A glutamate on a surface loop sits at the centre of this site on an HMA domain-containing protein, where both chains of an antibody Fv reach it. All structures and binding outcomes here are computed, not measured.

The target: MKNIILILMVSFLGLSMNAQEVKKNKNAQYTIEVNGNCKQCQKRIQKAALSVSGVKQASWSIETHRLKFILNEEKNTVVNVEKAIAKVGHDTEAVKANINDYDNLHTCCKYER

The starting Fv: VH: QVQLQQSGPRLVRPSQTLSLTCAISGDSISKEYYWWSWIRQSPSRGLEWLGRTYVYYRVNNDYAVSVKSRITVNPDTSRNQFTLQLNSVTPEDTALYYCARTRGWGMEGPGYFGYWGQGTLVTVSS VL: QSALTQPASVSGSPGQSITISCTGTSSDVGRGYQVSWYQQHPDKAPKVLLYEVSERASGVSSRFSGSKSGNTASLTISGLQAEDQADYHCSSKANVSMWVFGGGTKLTVL

Here is the predicted structure of the unmutated complex.
């Protein structure tokens, strides 16, 4: 009886560790938050997002701080878009700009972080 | 169906570490675009967001300024849970503690706290 | 001291409408549209009512509505009912990684 219980517990854990199938969309639409405060930020954020292979459109709103973009998921991931934006000094929800990249922003673009 | 189940001691002595656990069922702590938060509630301060963790890309933690020097939130992906550690507690840390899932950004829009643990009342006293 | 200011209490009679205010700054409520409202009955966890200022969560009555002007968000409850007696909390994103709450408002239905 103890060995049967142990076998069932191991089997249950094994099932919970199975890889999930993820469908990839060539035109996935995403909305993420990006820190910024001005039109210079808007241009920089959009340019950084568009530099990522598979990003087709990118529009960042000063009013809402939302970046809307279309991503070919066969070519890239959302986190790599966030990395590209963080590298030019702008915090995203999952990836924060390092201090040097943030400090390189012009004073007018230094958002509260 | 997502459920957050809390556990941990209900009495902590001043200067010790408050430690709570939030176990997740019906969801994965590594799920894309979700953040896992700790929130506390006291009569004098109401609800107070303490911090969060996100595990999709790497562990990324954000902490409220008021507790930043004393707080750690630790995810445990193998047990599908996350913990709160609050060091050097005082009676001011007496509160009802909640864990919660914060919906992050994605195809479905902005985040809010949609799922909450049952709450754990922690008393800090001698 | 809460980051967002709410009245400590409000009251109303069944059938009336009441409004609860939530005032912050340009760095939180005034920053964007990530403002949400929670209802909390005694001994229960908070339950989301509204998100995105005015969007009702699933199963939430149309008697609950929200708005925002500048740094102040508002929750309006119309057709007040006895079961609406609860605590109400607002929250706002304060930046991409921070959340703040109001001090809470106790609604009494008389």
């Amino acid at each position: 009886m103890k060995n049967i219980i142990l076998i069932l517990m191991v089997s249950f854990l094994g099932l919970s560790m199975n890889a999930q199938e993820v469908k990839k969309n060539k035109n996935a639409q995403y909305t993420i938050e990006v820190n910024g405060n001005c039109k210079q930020c808007q241009k920089r954020i959009q340019k950084a997002a568009l530099s990522v292979s598979g990003v087709k459109q990118a529009s960042w709103s000063i009013e809402t701080h939302r970046l809307k973009f279309i991503l070919n998921e066969e070519k890239n991931t959302v986190v790599n878009v966030e990395k590209a934006i963080a590298k030019v000094g702008h915090d995203t929800e999952a990836v924060k700009a390092n201090i040097n990249d943030y400090d390189n922003l012009h004073t007018c673009c230094k958002y509260e972080r | 169906q997502v459920q957050l189940q809390q556990s941990g001691p209900r009495l902590v002595r001043p200067s010790q570490t408050l430690s709570l656990t939030c176990a997740i069922s019906g969801d994965s702590i590594s799920k894309e675009y979700y953040w896992w938060s700790w929130i506390r509630q006291s009569p004098s301060r109401g609800l107070e967001w303490l911090g969060r963790t996100y595990v999709y890309y790497r562990v990324n933690n954000d902490y409220a300024v008021s507790v930043k020097s004393r707080i750690t939130v630790n995810p445990d992906t193998s047990r599908n849970q996350f913990t709160l550690q609050l060091n050097s507690v005082t009676p001011e840390d007496t509160a009802l503690y909640y864990c919660a899932r914060t919906r992050g950004w994605g195809m479905e829009g902005p985040g809010y706290f949609g799922y909450w643990g049952q709450g754990t009342l922690v008393t800090v006293s001698s | 001291q809460s980051a967002l200011t709410q009245p400590a209490s409000v009251s109303g009679s069944p059938g009336q409408s009441i409004t609860i205010s939530c005032t912050g700054t340009s760095s939180d409520v005034g920053r964007g549209y990530q403002v949400s409202w929670y209802q909390q009955h005694p001994d229960k966890a908070p339950k989301v009512l509204l998100y995105e200022v005015s969007e009702r969560a699933s199963g939430v009555s149309s008697r609950f509505s929200g708005s925002k002007s500048g740094n102040t968000a508002s929750l309006t409850i119309s057709g007040l009912q006895a079961e609406d007696q609860a605590d109400y909390h607002c929250s706002s994103k304060a930046n991409v990684s921070m959340w703040v709450f109001g001090g809470g408002t106790k609604l009494t239905v008389l």

Numbering runs sequentially along each chain; binder residues carry VH or VL, and the rest are the target's. That glutamate, Glu93, starts out salt-bridged to VH Arg52 and VL Lys93. Nearby, Glu33 pairs with VL Arg31 and VL Lys93, while VH Tyr56 and VH Tyr57 rest against a helix at Val79.

Against the starting design, VL V96I is predicted to make the Fv a far better binder. The CDR-L3 valine lies against Glu33, Asn35, Thr92 and Glu93; isoleucine keeps these and also reaches Val34 and Asp91, and VH Arg52 now packs against Glu93. The extra carbon probably fills spare room between the target's loops while preserving the branched shape. This mutant becomes the working design.

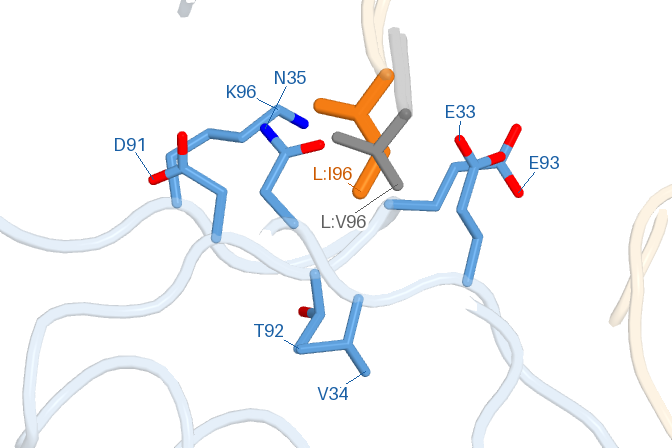
VL V96I, with the old side chain gray, the new one orange, and target residues including Val34, Asp91 and Glu93 blue. These views use one predicted model apiece and draw its polar contacts as dashes; some don't hold up in repeat predictions, and the text doesn't count them.

For this binder, VL Q34N is computed to be roughly neutral. The shorter CDR-L1 amide trades a hydrogen bond to Glu33 for one to Arg66, plausibly an even exchange, and VH Tyr56 picks up Glu82 and Ala94. The glutamine stays.

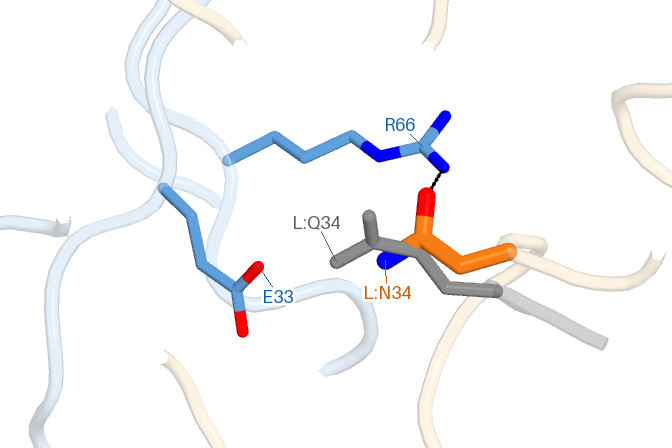
VL Q34N beside Glu33 and Arg66.

The VH R52N mutant is predicted to bind far more weakly than the working design. The CDR-H2 arginine lies along Glu93 and pairs with its charge, which a short, neutral asparagine is unlikely to match. The mutant cannot be placed reliably on the target, so this explanation rests on the old contacts alone.

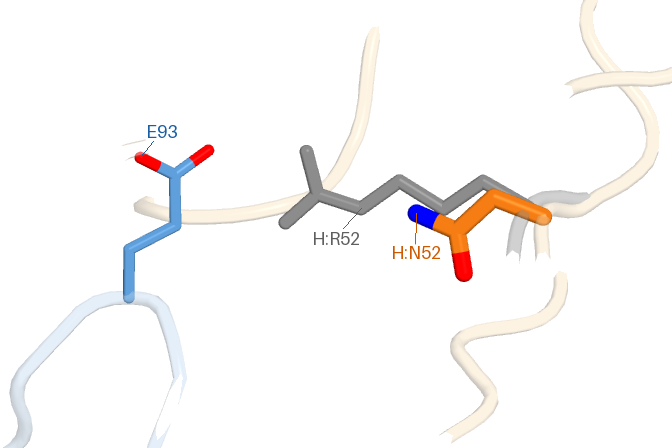
VH R52N near Glu93, with the mutant laid onto the earlier design's pose.

Modelled binding after VH R103E/W105L is weaker. In CDR-H3, position 103 makes no lasting target contact either way, and leucine at 105 still meets Ile32 as tryptophan does. VH Tyr54 and VH Tyr56 even gain hydrogen bonds, so the contacts do not explain the decline. Neither mutation is kept.

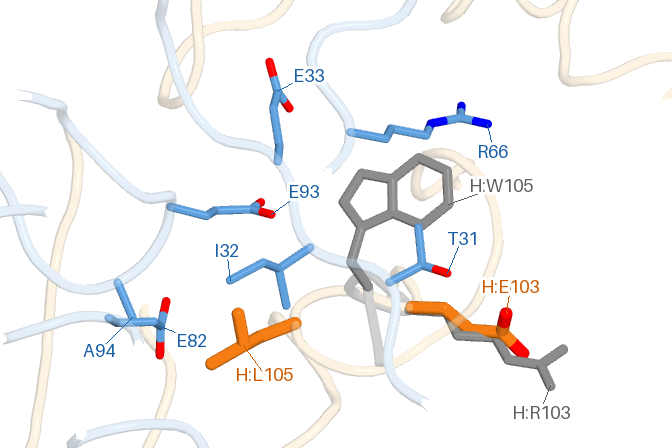
VH R103E/W105L with Thr31, Ile32 and Glu93 among the surrounding residues.

The binder is altered by VL R31T, and its predicted grip loosens sharply. This CDR-L1 arginine forms a salt bridge to Glu33 and a hydrogen bond to Asn35. Threonine presumably lacks the reach and charge to replace it, though the mutant's placement is too uncertain to read new contacts from.

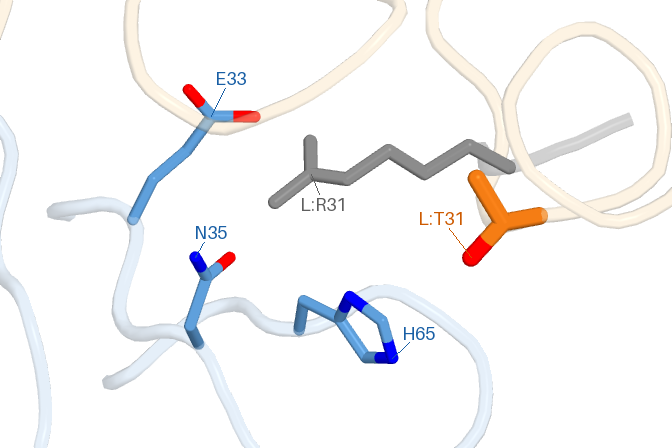
VL R31T with Glu33, Asn35 and His65.

Against the working design, VH N60I/VL Q34Y is predicted to give a poorer binder. The CDR-H2 isoleucine settles against Ala94, which asparagine only grazes, while the tyrosine replaces a hydrogen bond to Glu33 with packing. Elsewhere VH gains contacts with Val78 and Gln29, and VL Ser27 loses its bond to Glu112. A ring may serve a carboxylate less well than an amide does, but the two effects cannot be separated, and both mutations are dropped.

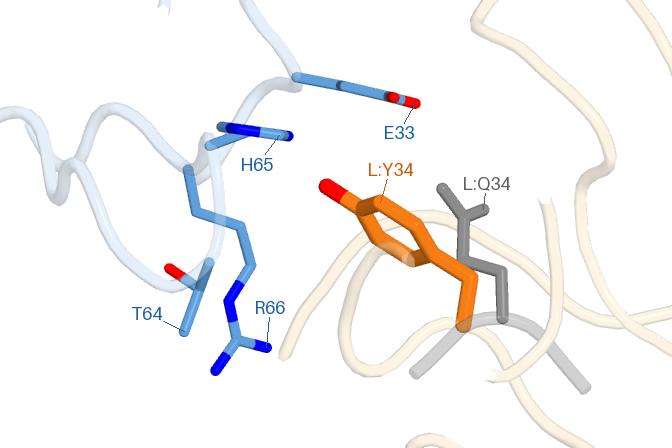
VL Q34Y with Glu33, Thr64, His65 and Arg66.

For this binder, VH Y54I/M107R is expected to help binding. Isoleucine in CDR-H2 gives up the tyrosine's contact with Ala94, and arginine in CDR-H3 brushes Gln29 and Tyr30, where methionine has no steady partner. The gain may be indirect, at the helix: VH Tyr56 now packs against Glu82 and hydrogen-bonds to it, and VH Tyr33 meets Val78. Neither mutation can be credited alone, and both enter the working design.

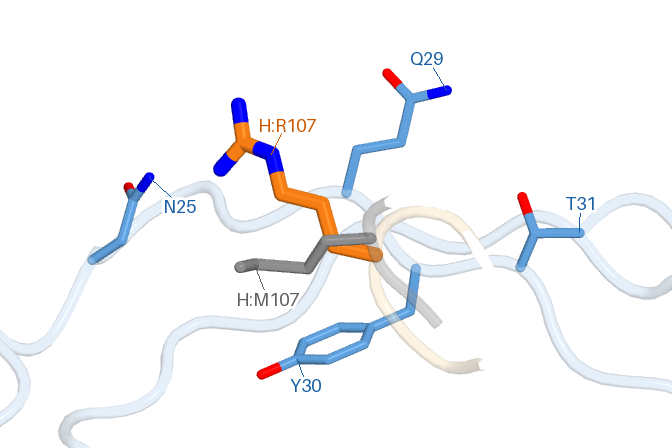
VH M107R with Asn25, Gln29, Tyr30 and Thr31.

The VH R52Y mutant is computed to be a far weaker binder than the working design. Tyrosine only skims Glu93 and the salt bridge disappears, as does the packing of VH Tyr56 on Glu82. New contacts from VH Trp105 to Glu93 and VH Tyr33 to Tyr30 do not compensate. With both a small and a large neutral replacement faring badly, the arginine's charge is probably what matters, and it stays.

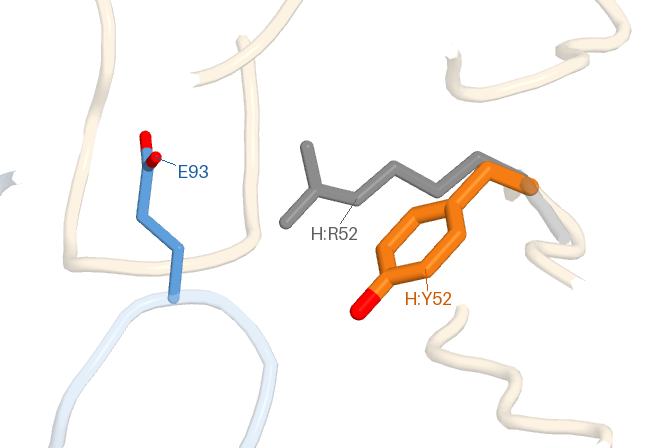
VH R52Y near Glu93, with the old binder laid onto the new pose.

Predicted binding after VL M98R is about the same. The CDR-L3 methionine has no stable contact and arginine only just reaches Glu112, apparently too glancingly for the opposite charges to count. The working design is unchanged.

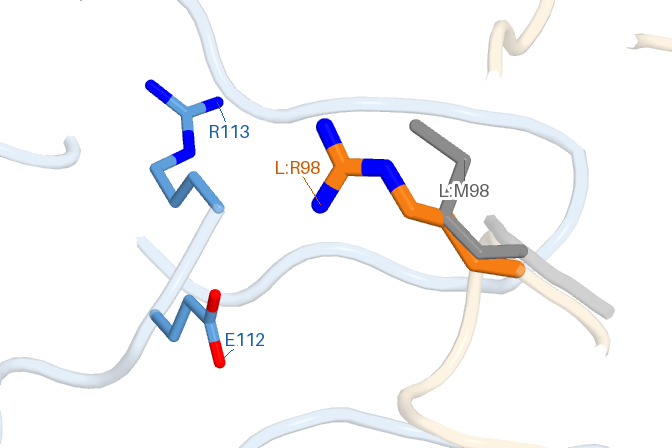
VL M98R beside Glu112 and Arg113.

The binder is altered by VH Y56F/VL E52F, and its modelled grip is greatly loosened. Without its hydroxyl, the VH ring keeps Val79 but loses Ala94 and Glu82, hydrogen bond included. In CDR-L2, phenylalanine merely leans on Arg66, where glutamate forms a salt bridge. VH Arg52 also packs less against Glu93. Each mutation removes a polar pairing, so either could be responsible, and neither is kept.

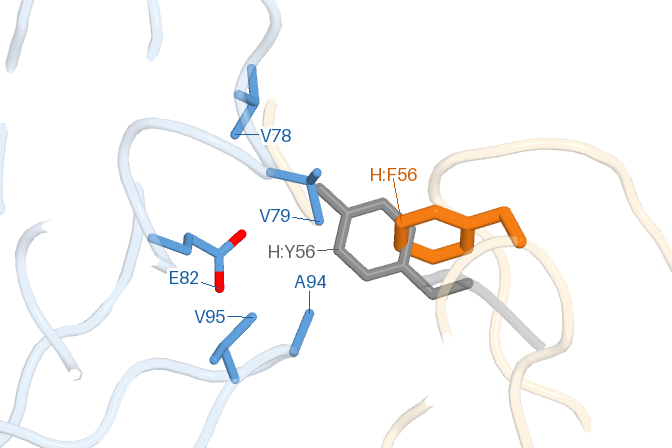
VH Y56F with Val79, Glu82, Ala94 and their neighbours.

Against the working design, VH W35Y/VL G32A is predicted to leave a poorer binder. The CDR-H1 tryptophan covers Glu93 and Ala94; tyrosine adds a hydrogen bond to the former but lets go of the latter. The CDR-L1 alanine grazes Thr64 and Arg66 instead of Glu63, and neighbouring VL Tyr33 loses its hydrogen bond to Glu63. VH Arg52 and VH Tyr56 lose some packing too, suggesting that the pair shifts the wider fit. Both are set aside.

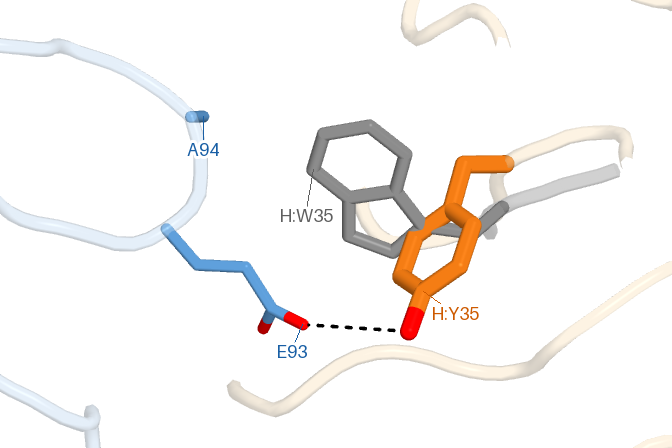
VH W35Y with Glu93 and Ala94.

For this binder, VH Y33S is predicted to be essentially neutral. Serine loses the CDR-H1 ring's contact with Val78, which therefore seems to contribute little. The tyrosine is retained.

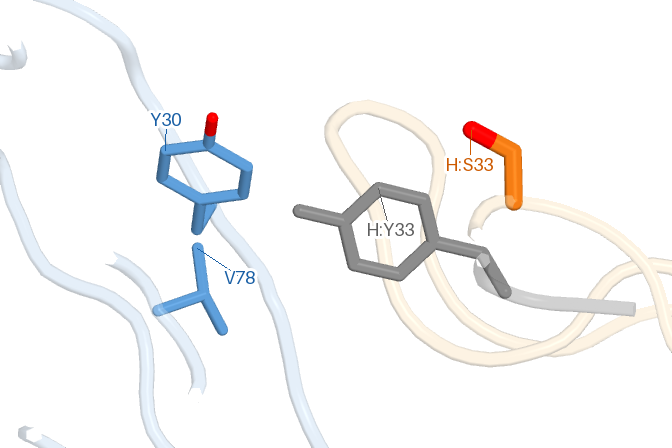
VH Y33S near Tyr30 and Val78.

The VL E52W mutant is expected to bind more weakly than the working design. Tryptophan lies against Arg66 but forfeits the salt bridge, and an added contact between VL Ile96 and Asp91 does not make up for it. Arg66 appears to prefer a countercharge to a ring, consistent with the earlier phenylalanine mutant, and the glutamate stays.

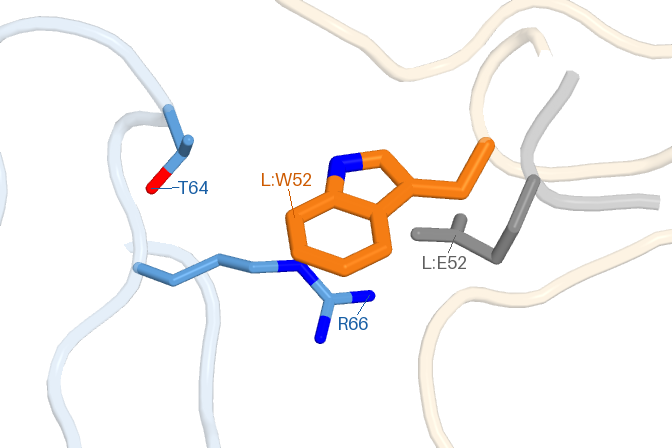
VL E52W with Thr64 and Arg66.

Computed binding after VH N60K/W105E is weaker. Lysine moves the asparagine's backbone hydrogen bond from Ala94 to Glu93 and packs against Ala94. Glutamate replaces the tryptophan's light contacts at Thr31, Ile32 and Glu93 with packing on Thr31 and a salt bridge to Arg66. These look like gains, but VH Tyr56 loses its packing on Glu82, and stripping water from the new charges may cost more than they return. The pair is dropped.

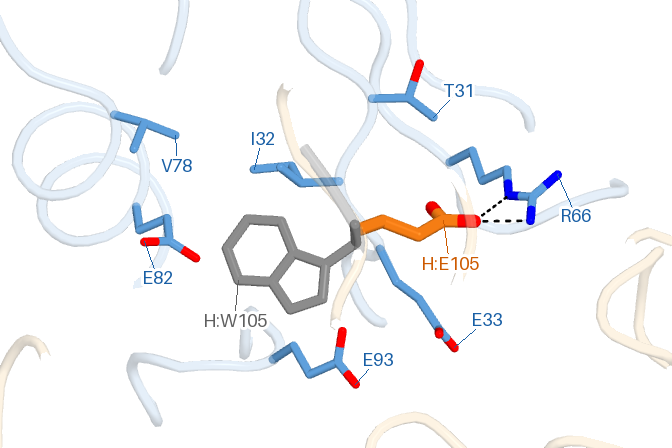
VH W105E with Thr31, Ile32, Arg66, Glu93 and nearby residues.

The binder is altered by VH Y33V, and its predicted grip stays much as it was. Like serine, valine gives up Val78 without evident cost, suggesting a tolerant position. The working design keeps its tyrosine.

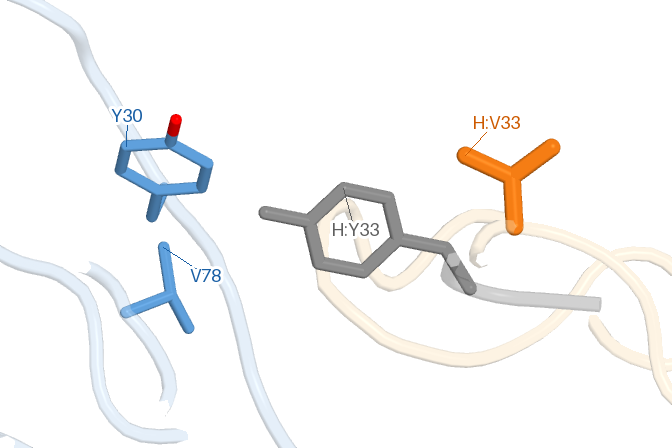
VH Y33V near Tyr30 and Val78.

Against the working design, VH N60V/VL M98R is predicted to give a better binder. Valine surrenders the hydrogen bond to the Ala94 backbone for a faint contact, and arginine just brushes Arg113. VH Trp105 settles onto Glu93, while VH Tyr33 leaves Val78. Since VL M98R alone is about neutral, the gain probably comes from the valine or the combination, though their own contacts hardly explain it. Both are carried forward.

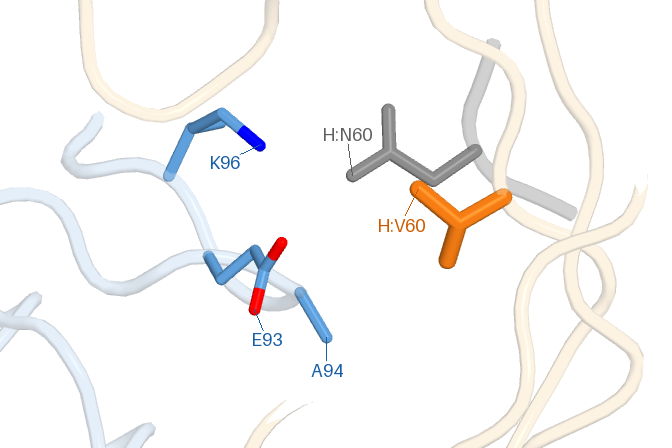
VH N60V with Glu93, Ala94 and Lys96.

The best design overall carries VH Y54I/N60V/M107R and VL V96I/M98R. It is predicted to bind far better than the start, with a confidently modelled interface.

Its sequence: VH: QVQLQQSGPRLVRPSQTLSLTCAISGDSISKEYYWWSWIRQSPSRGLEWLGRTIVYYRVVNDYAVSVKSRITVNPDTSRNQFTLQLNSVTPEDTALYYCARTRGWGREGPGYFGYWGQGTLVTVSS VL: QSALTQPASVSGSPGQSITISCTGTSSDVGRGYQVSWYQQHPDKAPKVLLYEVSERASGVSSRFSGSKSGNTASLTISGLQAEDQADYHCSSKANISRWVFGGGTKLTVL

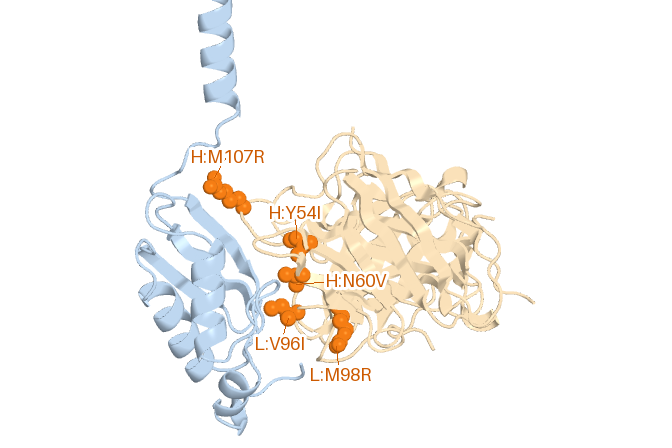
The final complex, with the target pale blue, the binder pale orange, and side chains that differ from the start as orange spheres.

The predictions favor a binder that answers this target's charges. The clearest needs are arginine at VH 52 for Glu93, arginine at VL 31 for Glu33, and glutamate at VL 52 for Arg66. VL Lys93, spanning both target glutamates, and VH Asp62, paired with Lys96, fit the pattern but are untested. Between the target's loops, VL 96 does much better with isoleucine than valine.

Tyrosine at VH 56 against the helix and tryptophans at VH 35 and VH 105 around Glu93 also look worth keeping, as do VH Ile54, VH Val60 and VH Arg107, though all are judged only from paired mutations. VH 33 tolerates smaller side chains. The thing to avoid is exchanging a salt bridge for a short neutral side chain or an aromatic ring, even when the ring still lies against the target.